# Nanobody mutations against a bacterial MPN domain-containing protein

The target was a bacterial MPN domain-containing protein: MNVRIPKDGNGRIEGGLDIARIMRKILLRQNKLHRKKEYFWTIGLSVKNDIEYIELLTIGVLNKNNVDPVEVFNFTVAKKCKRIILCHNHPSGDTTPSLPDKHITQKIKKGAEVLNIELLDHLIICEGKEFSSFAALKLL

The starting nanobody, numbered sequentially along the chain, was: QLQLVESGGGLVQAGGSMRLSCAASGSIIGYFMGWHRQAPGKQRELVAAIRNSATYYDDSVKGRFTISRDNTKNTVYLQMNSLKVEDTAVYYCARPGFFSNRKDYWGQGTQVTVSS

Modelled complex:
């Protein structure tokens, strides 16, 4: 489930806009039929905020039953990353965080705290240019 | 240094309406902008946020409050309808930071008091 980083993802990440832009490019690699699915990714960052990896974790409606915290942190631990970002898409184009989105984010945040891993954000993207940020919305 | 200045607060009766304004000293295009509130003895909470055309609302205000912006005036608005006594708080305009090394920008706040 390794995802190739787009060319412009090798620069220093200064904010959620940079990552949302990169993840939108990855979403748009899918054909139109596949973009109607929900994808859940994890992004590992270096201490310099360079992207170390992008991992596709699940495909399907995001909920606590299909996102296992063990799977979220397995790559993070294996690659010795201490900073992660979560990202998923809403095929509807409405990037408003849902109640399930909030619940799984809190679950993962608690796991990150136990493991001394910093959860920097959770981004919701779509095919359009709009995105939401849990950090910017103070939901993190 | 971005400066944010809130205005439009005051006293209003329950069921009434009020519009808050937040004037920014710089461009707001492309940034998340938000309204937060803090009631006495409570923590500051997000009320609404906007980026470009996308809006976000806390469940306690959805359907009653509307966030909007005017890019030509670098101003963000909060239209508050059907006000309740529990909406009484100091309301703050913010441009939140991203990552731990970015600072949030906050206004000084404007008092909203809803009387029964």
């Amino acid at each position: 489930m390794n995802v190739r980083i787009p060319k412009d993802g090798n620069g220093r990440i200064e904010g959620g806009l940079d990552i949302a832009r990169i993840m939108r490019k990855i979403l748009l690699r899918q054909n139109k039929l596949h973009r109607k699915k929900e994808y859940f990714w994890t992004i590992g960052l270096s201490v310099k905020n360079d992207i170390e990896y992008i991992e596709l974790l699940t495909i399907g409606v995001l909920n606590k039953n299909n996102v296992d915290p063990v799977e979220v942190f397995n790559f993070t631990v294996a690659k010795k990353c201490k900073r992660i970002i979560l990202c998923h898409n809403h095929p509807s184009g409405d990037t408003t965080p849902s109640l399930p989105d909030k619940h799984i984010t809190q679950k993962i945040k608690k796991g990150a705290e136990v493991l001394n891993i910093e959860l920097l954000d959770h981004l919701i993207i779509c095919e359009g240019k709009e995105f939401s940020s849990f950090a910017a919305l103070k939901l993190l | 240094q971005l400066q944010l200045v809130e205005s439009g607060g005051g006293l209003v009766q329950a069921g009434g309406s009020m519009r808050l304004s937040c004037a920014a000293s710089g461009s707001i295009i492309g940034y998340f902008m938000g309204w937060h509130r803090q009631a006495p003895g409570k923590q500051r909470e997000l009320v609404a946020a906007i980026r470009n055309s996308a809006t976000y609302y806390d469940d306690s205000v959805k359907g009653r409050f509307t966030i909007s912006r005017d890019n030509t005036k670098n101003t963000v608005y909060l239209q508050m309808n059907s006000l309740k006594v529990e909406d009484t708080a100091v309301y703050y305009c913010a441009r939140p930071g991203f990552f731990s090394n970015r600072k949030d920008y906050w206004g000084q706040g404007t008092q909203v008091t809803v009387s029964s």

All structures and binding effects here were computed, not measured, and may be mistaken.

## Step 1: S53R and F99L

S53R with F99L seemed to diminish predicted affinity relative to the starting design, which remained the baseline. In CDR2, S53 had hydrogen-bonded to target E130, whereas arginine only grazed it. In CDR3, F99 had rested against target I13, G15, I85 and L120. Leucine kept just G15 and L120, suggesting that it underfilled this largely hydrophobic patch, though either mutation could have been responsible.

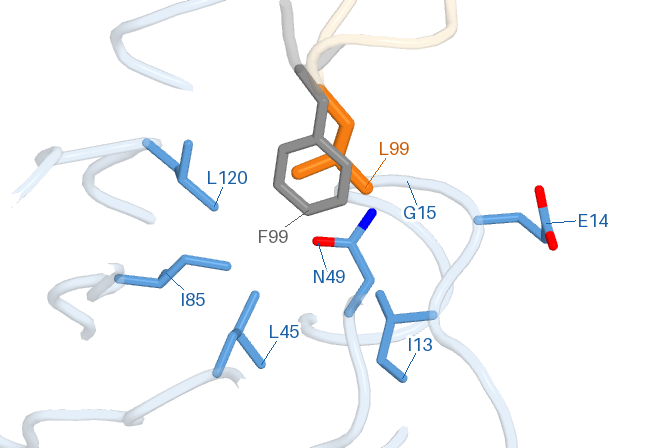
F99L is shown with the old side chain in gray, the new one in orange, and target residues including I13, G15, I85 and L120 in blue. These views use one predicted model apiece and draw its polar contacts as dashes; the text follows the consensus of the predictions, so the two can differ.

## Step 2: R51V and D104E

Predicted binding by the R51V/D104E variant trailed far behind the baseline's. R51 in CDR2 had formed a salt bridge with target E130 and leaned on F131, while D104 in CDR3 had paired with target K138. The variant could not be placed reliably. Valine gives up both charge and reach, whereas glutamate stays acidic, so R51V was the likelier culprit on chemistry alone.

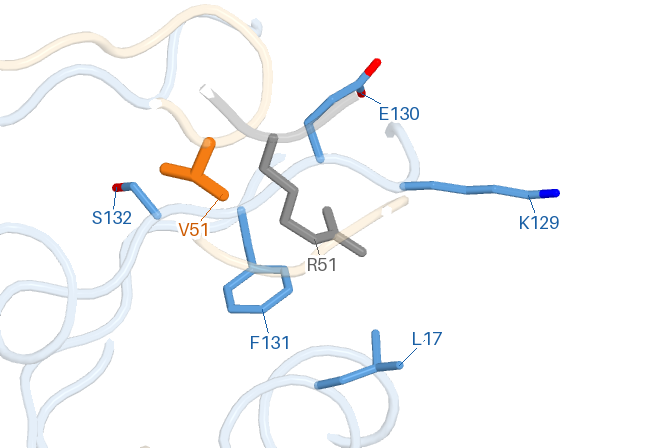
R51V is shown beside target K129, E130, F131 and S132.

## Step 3: F98A and F99V

The F98A/F99V variant was one to drop, as it was predicted to bind worse. Binder F98 had covered target G15 and G16, next to the patch occupied by binder F99. No dependable model of the new complex emerged, but shrinking both CDR3 rings plausibly left too little nonpolar surface to bury.

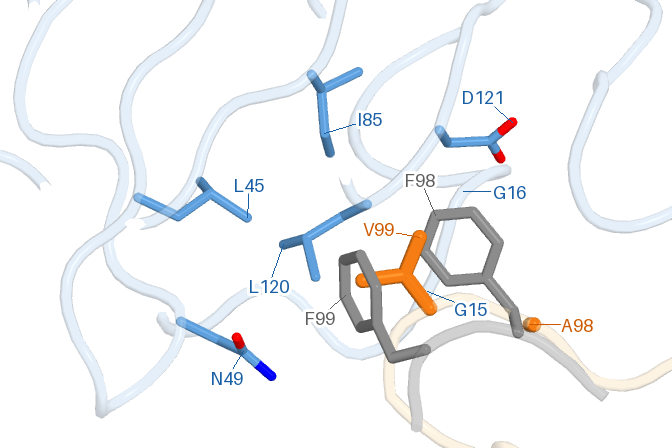
F98A and F99V appear with target G15, G16, I85 and L120.

## Step 4: N52D and A54S

Relative to the baseline, N52D with A54S probably bound far worse, going by the predictions. Both CDR2 residues had sat by target E130, with A54 against it and N52 just within reach. A new carboxylate there might repel the glutamate, but the variant's placement was too uncertain to check that.

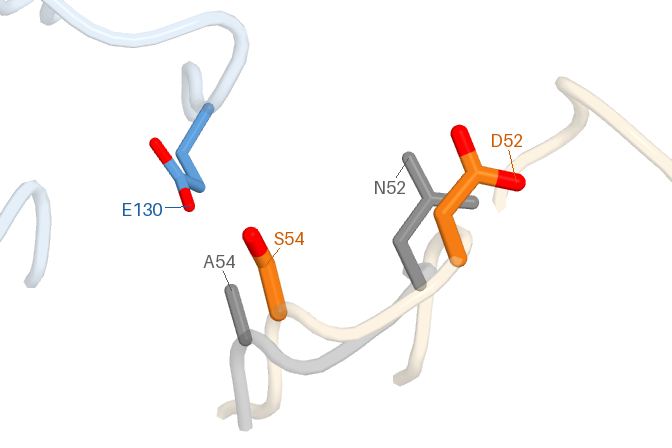
N52D and A54S are drawn next to target E130.

## Step 5: S53K and D104W

The S53K/D104W variant was modelled as engaging the target about as strongly as the baseline did, and was not carried forward. Lysine lost the hydrogen bond to target E130, and tryptophan lay against target K138 in place of the salt bridge. Binder L46 also picked up K138, while binder A54 and Y56 lost target E130 and T96, respectively. The new packing may have offset those losses, and neither polar bond looked indispensable.

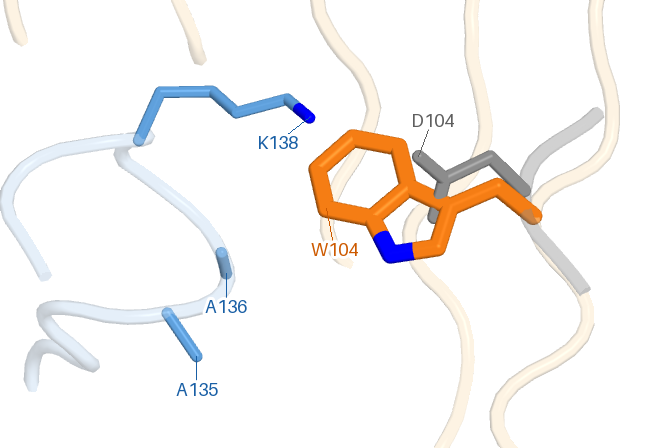
D104W is shown with target A135, A136 and K138.

## Step 6: Y56N and F99W

In the calculations, Y56N with F99W appeared to compromise binding severely. Y56 in CDR2 had spread its ring across target T96, P97 and L137, a surface asparagine would struggle to cover. Tryptophan may also have been too bulky for the F99 site around target I85 and L120. Without a trustworthy structure, both explanations remained inferences.

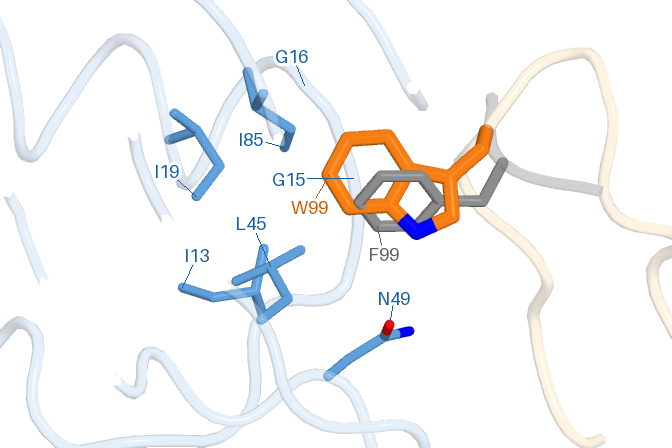
F99W appears among target I13, G15, I19 and I85.

## Step 7: Y56G and F99V

Y56G with F99V seemed to cut predicted affinity sharply, and gave no clear binding geometry. It removed the rings that had met target P97 and L137 on one side and I85 and L120 on the other. F99V had cost less when paired with F98A in step 3, hinting that the binder depended more on Y56 than on F98.

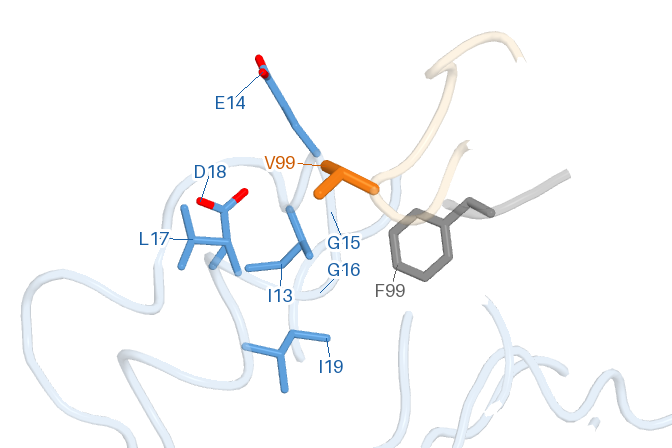
The F99V variant is laid onto the earlier design's pose, beside target I13 through I19.

## Step 8: R51S and P96L

Computed binding by the R51S/P96L variant fell far short of the baseline's. Serine could hardly replace the reach of binder R51 to target E130 and F131. P96 in CDR3 had touched target A136, and leucine might have crowded that spot or loosened the loop. The new contacts could not be established.

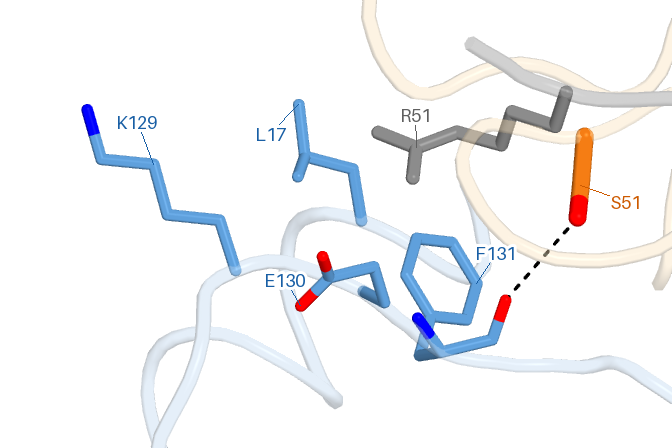
R51S is drawn with target L17, K129, E130 and F131.

## Step 9: A54F and R102F

The A54F/R102F variant was a keeper: it was predicted to bind better and became the baseline. Where A54 had contacted target E130, the larger F54 reached target S132 and L137. In CDR3, R102 had only brushed target E14, while F102 settled against it. Extra burial around the hydrophobic L137 offered a reasonable explanation, though this step did not separate the two mutations.

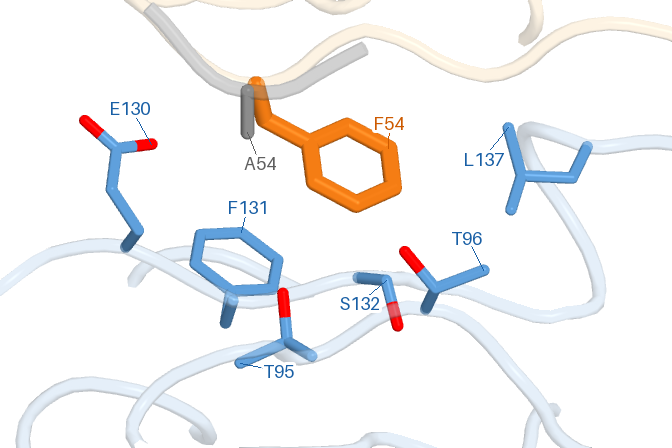
A54F is shown near target T96, E130, S132 and L137.

## Step 10: F32E and F99Y

Against the new baseline, F32E with F99Y was expected to bind far worse. F32 in CDR1 had lain along target F131, S132, S133 and A136, and binder F99 against target G15, L45, I85 and L120. The variant had no reliable fit, but burying a charge at the first site and a hydroxyl at the second could both be costly, since polar groups need partners to replace the water they shed.

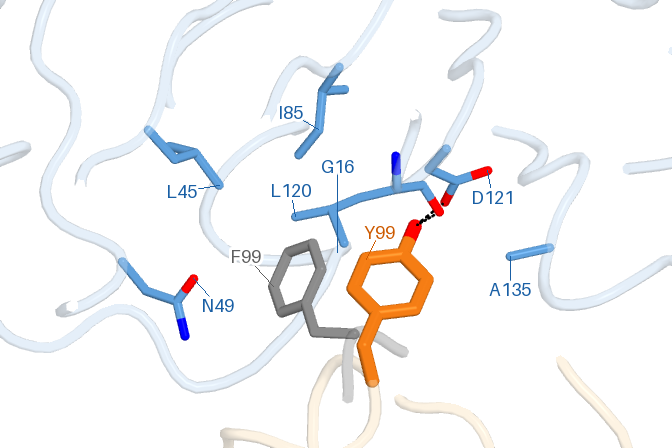
F99Y appears with target L45, I85, L120 and D121.

## Step 11: N52H and Y56V

As modelled, the N52H/Y56V variant engaged the target much less strongly than the baseline did. Binder Y56 had by now added a hydrogen bond to target K102. Valine kept target L137 but lost T96, P97 and that bond, while H52 made no lasting contact. Other contacts shifted too, with binder F54 trading target L137 for T95. Valine presumably supplied hydrophobicity without tyrosine's span or polar tip.

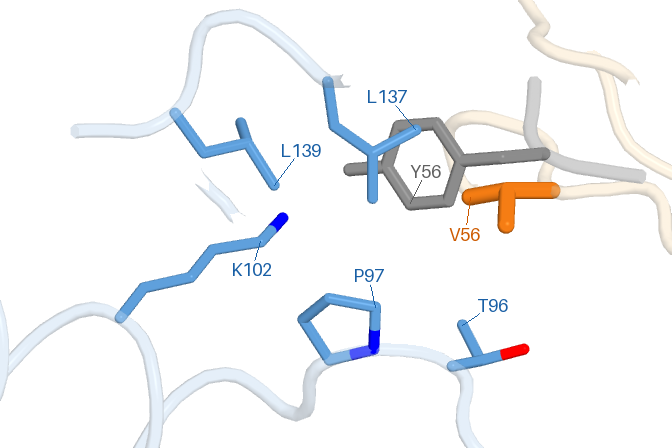
Y56V is drawn beside target T96, P97, K102 and L137.

## Step 12: F54G and F98P

F54G with F98P appeared to compromise computed binding badly. Glycine gave up the ring's contacts with target S132 and L137 and scarcely reached E130, and binder Y56 lost its bond to target K102. Binder P98 and S100 gained backbone hydrogen bonds with target G16 and L120, respectively, but these apparently could not make up for the losses.

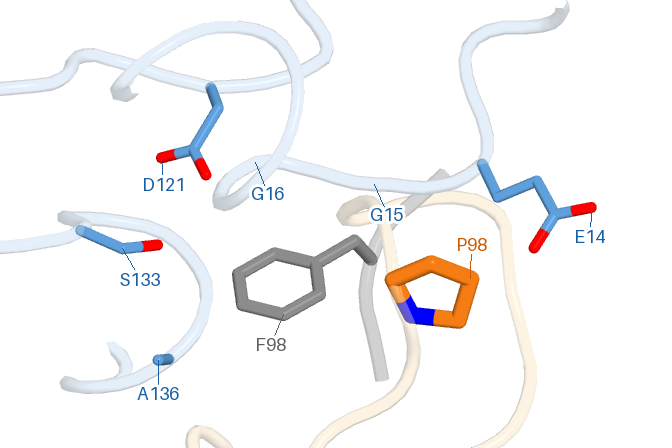
F98P is shown with target G15, G16, S133 and A136.

## Step 13: G97A and F102R

G97A with F102R seemed to enhance predicted affinity, and the pair entered the baseline. In CDR3, G97 had made no stable contact, and alanine only skimmed target A135 and A136. The restored R102 exchanged phenylalanine's packing against target E14 for a faint touch on target N49.

Those contacts explained little, but nearby, binder S100 gained hydrogen bonds to the backbone of target L119 and L120, and binder F99 reached target G16. Replacing a flexible glycine may have steadied the loop in a better-fitting shape. The result also suggested that F102 was dispensable.

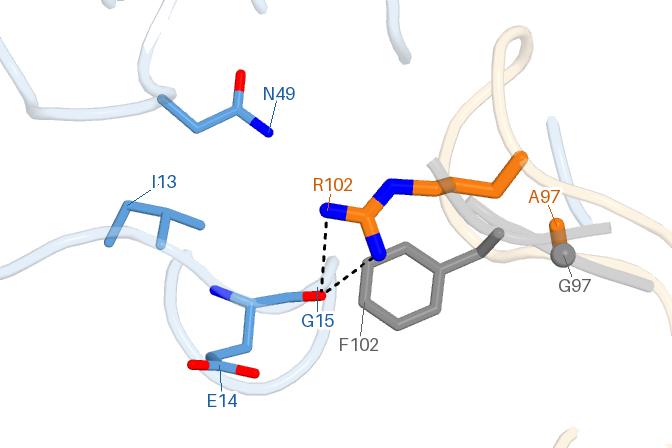
F102R and G97A appear with target I13, E14, G15 and N49.

## Step 14: A49V and F98S

Predicted binding by the A49V/F98S variant surpassed that of the baseline, which it replaced. In CDR2, A49 had hardly reached target L137, and valine closed the gap. F98 had lain against target G16 and F131 with a backbone hydrogen bond to S133, whereas serine bonded to the backbone of G16.

Binder F99 also gained target I19, although binder F32 and F54 lost target L137 and T96, respectively. Snugger packing by V49, a small polar partner for the target's glycine-rich loop, or both could have explained the gain.

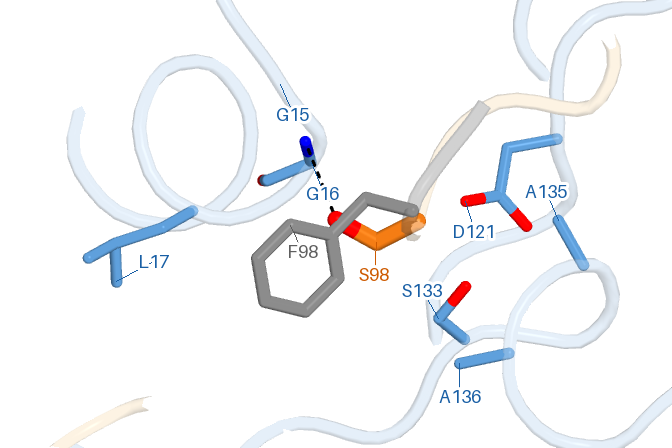
F98S is drawn near target G15, G16, L17 and S133.

## Step 15: Y56R and S100T

The Y56R/S100T variant was one to discard, with far worse predicted binding and no credible bound arrangement. Arginine put a positive charge where tyrosine had hydrogen-bonded to target K102, itself positive. Threonine kept the hydroxyl of binder S100, but its extra methyl might have disturbed the close approach to target L119 and L120.

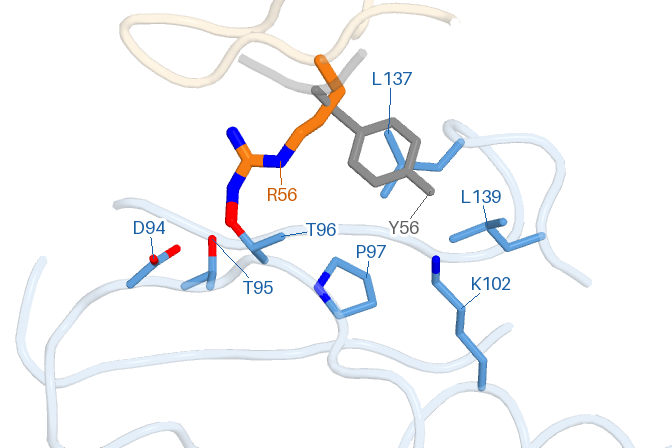
Y56R is shown beside target T96, P97, K102 and L137.

## Step 16: Y56D and N101H

Relative to the baseline, Y56D with N101H probably bound much worse, according to the modelling. N101 in CDR3 had rested on target L120, and where either new side chain went was unresolved. Aspartate could in principle pair with target K102, but it seemed a poor substitute for a ring covering target T96, P97 and L137.

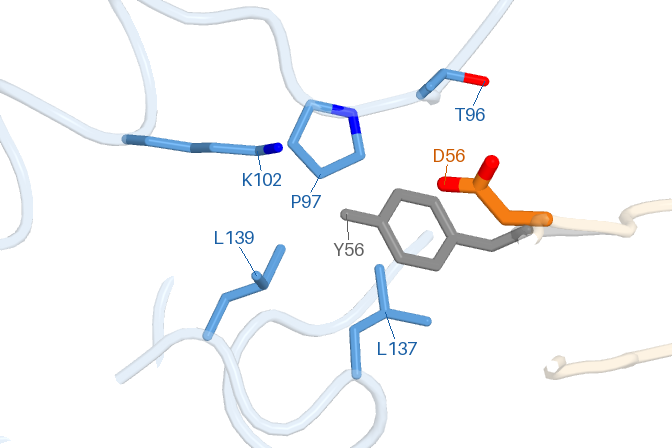
The Y56D variant is laid onto the earlier design's pose, with target T96, P97, K102 and L137.

## Step 17: S100Y and N101Y

The S100Y/N101Y variant was predicted to engage the target far less strongly than the baseline did. Both original residues had contacted target L120, with S100 hydrogen-bonding to the backbone there and at L119. Y100 instead lay across target I13, E14, G15 and N49, and Y101 merely grazed E14. Binder A97 and S98 also lost their bonds to target A136 and G16. The bulky rings probably displaced CDR3, at a cost the new packing did not repay.

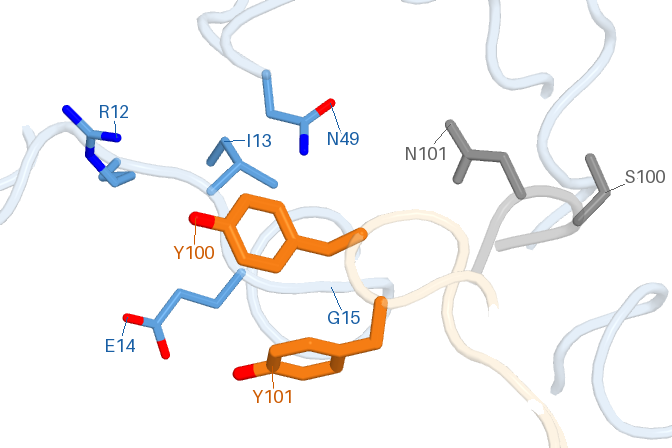
S100Y and N101Y are shown with the old binder laid onto the new pose, near target I13, E14, G15 and N49.

## The best design and what the predictions favored

The step 14 variant ranked highest, with far better predicted binding than the start. It carried A49V, A54F, G97A and F98S: QLQLVESGGGLVQAGGSMRLSCAASGSIIGYFMGWHRQAPGKQRELVAVIRNSFTYYDDSVKGRFTISRDNTKNTVYLQMNSLKVEDTAVYYCARPASFSNRKDYWGQGTQVTVSS

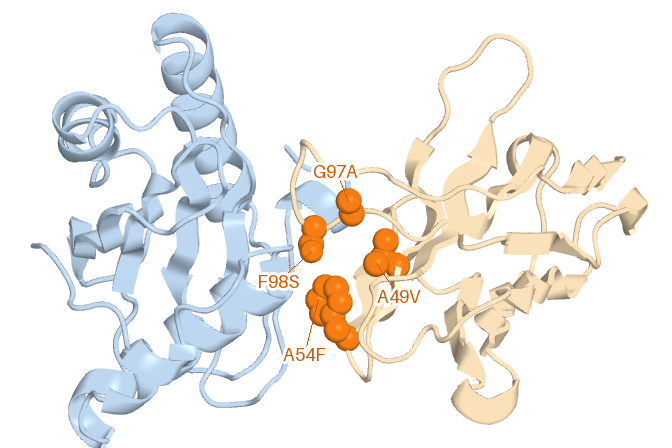
The whole final complex is shown with the target in pale blue, the binder in pale orange, and side chains that differ from the start as orange spheres.

Because mutations came in pairs, the preferences at single positions were inferred. The predictions favored hydrophobic coverage of the target's F131 to L137 stretch, with aromatics at binder positions 32, 54 and 56 and a compact valine at 49. Y56 combined that coverage with a hydrogen bond to target K102. Binder R51 and P96 supported the patch at target F131 and A136, although R51 no longer formed its salt bridge. Binder H36, L46 and D104 met target K138.

In CDR3, the predictions favored phenylalanine at 99, seated against target I13, I19, I85 and L120. Its small neighbors A97, S98 and S100 hydrogen-bonded to the target backbone at A136, G16 and L119/L120, respectively, while binder N101 touched target L120 and binder R102 bonded to the backbone of target E14.

Every variant that replaced binder Y56, F99 or R51 was predicted to bind worse. On thinner evidence, the predictions also argued against acidic residues at binder positions 32 and 52, stripping the ring from 54, and bulky side chains at 100 and 101.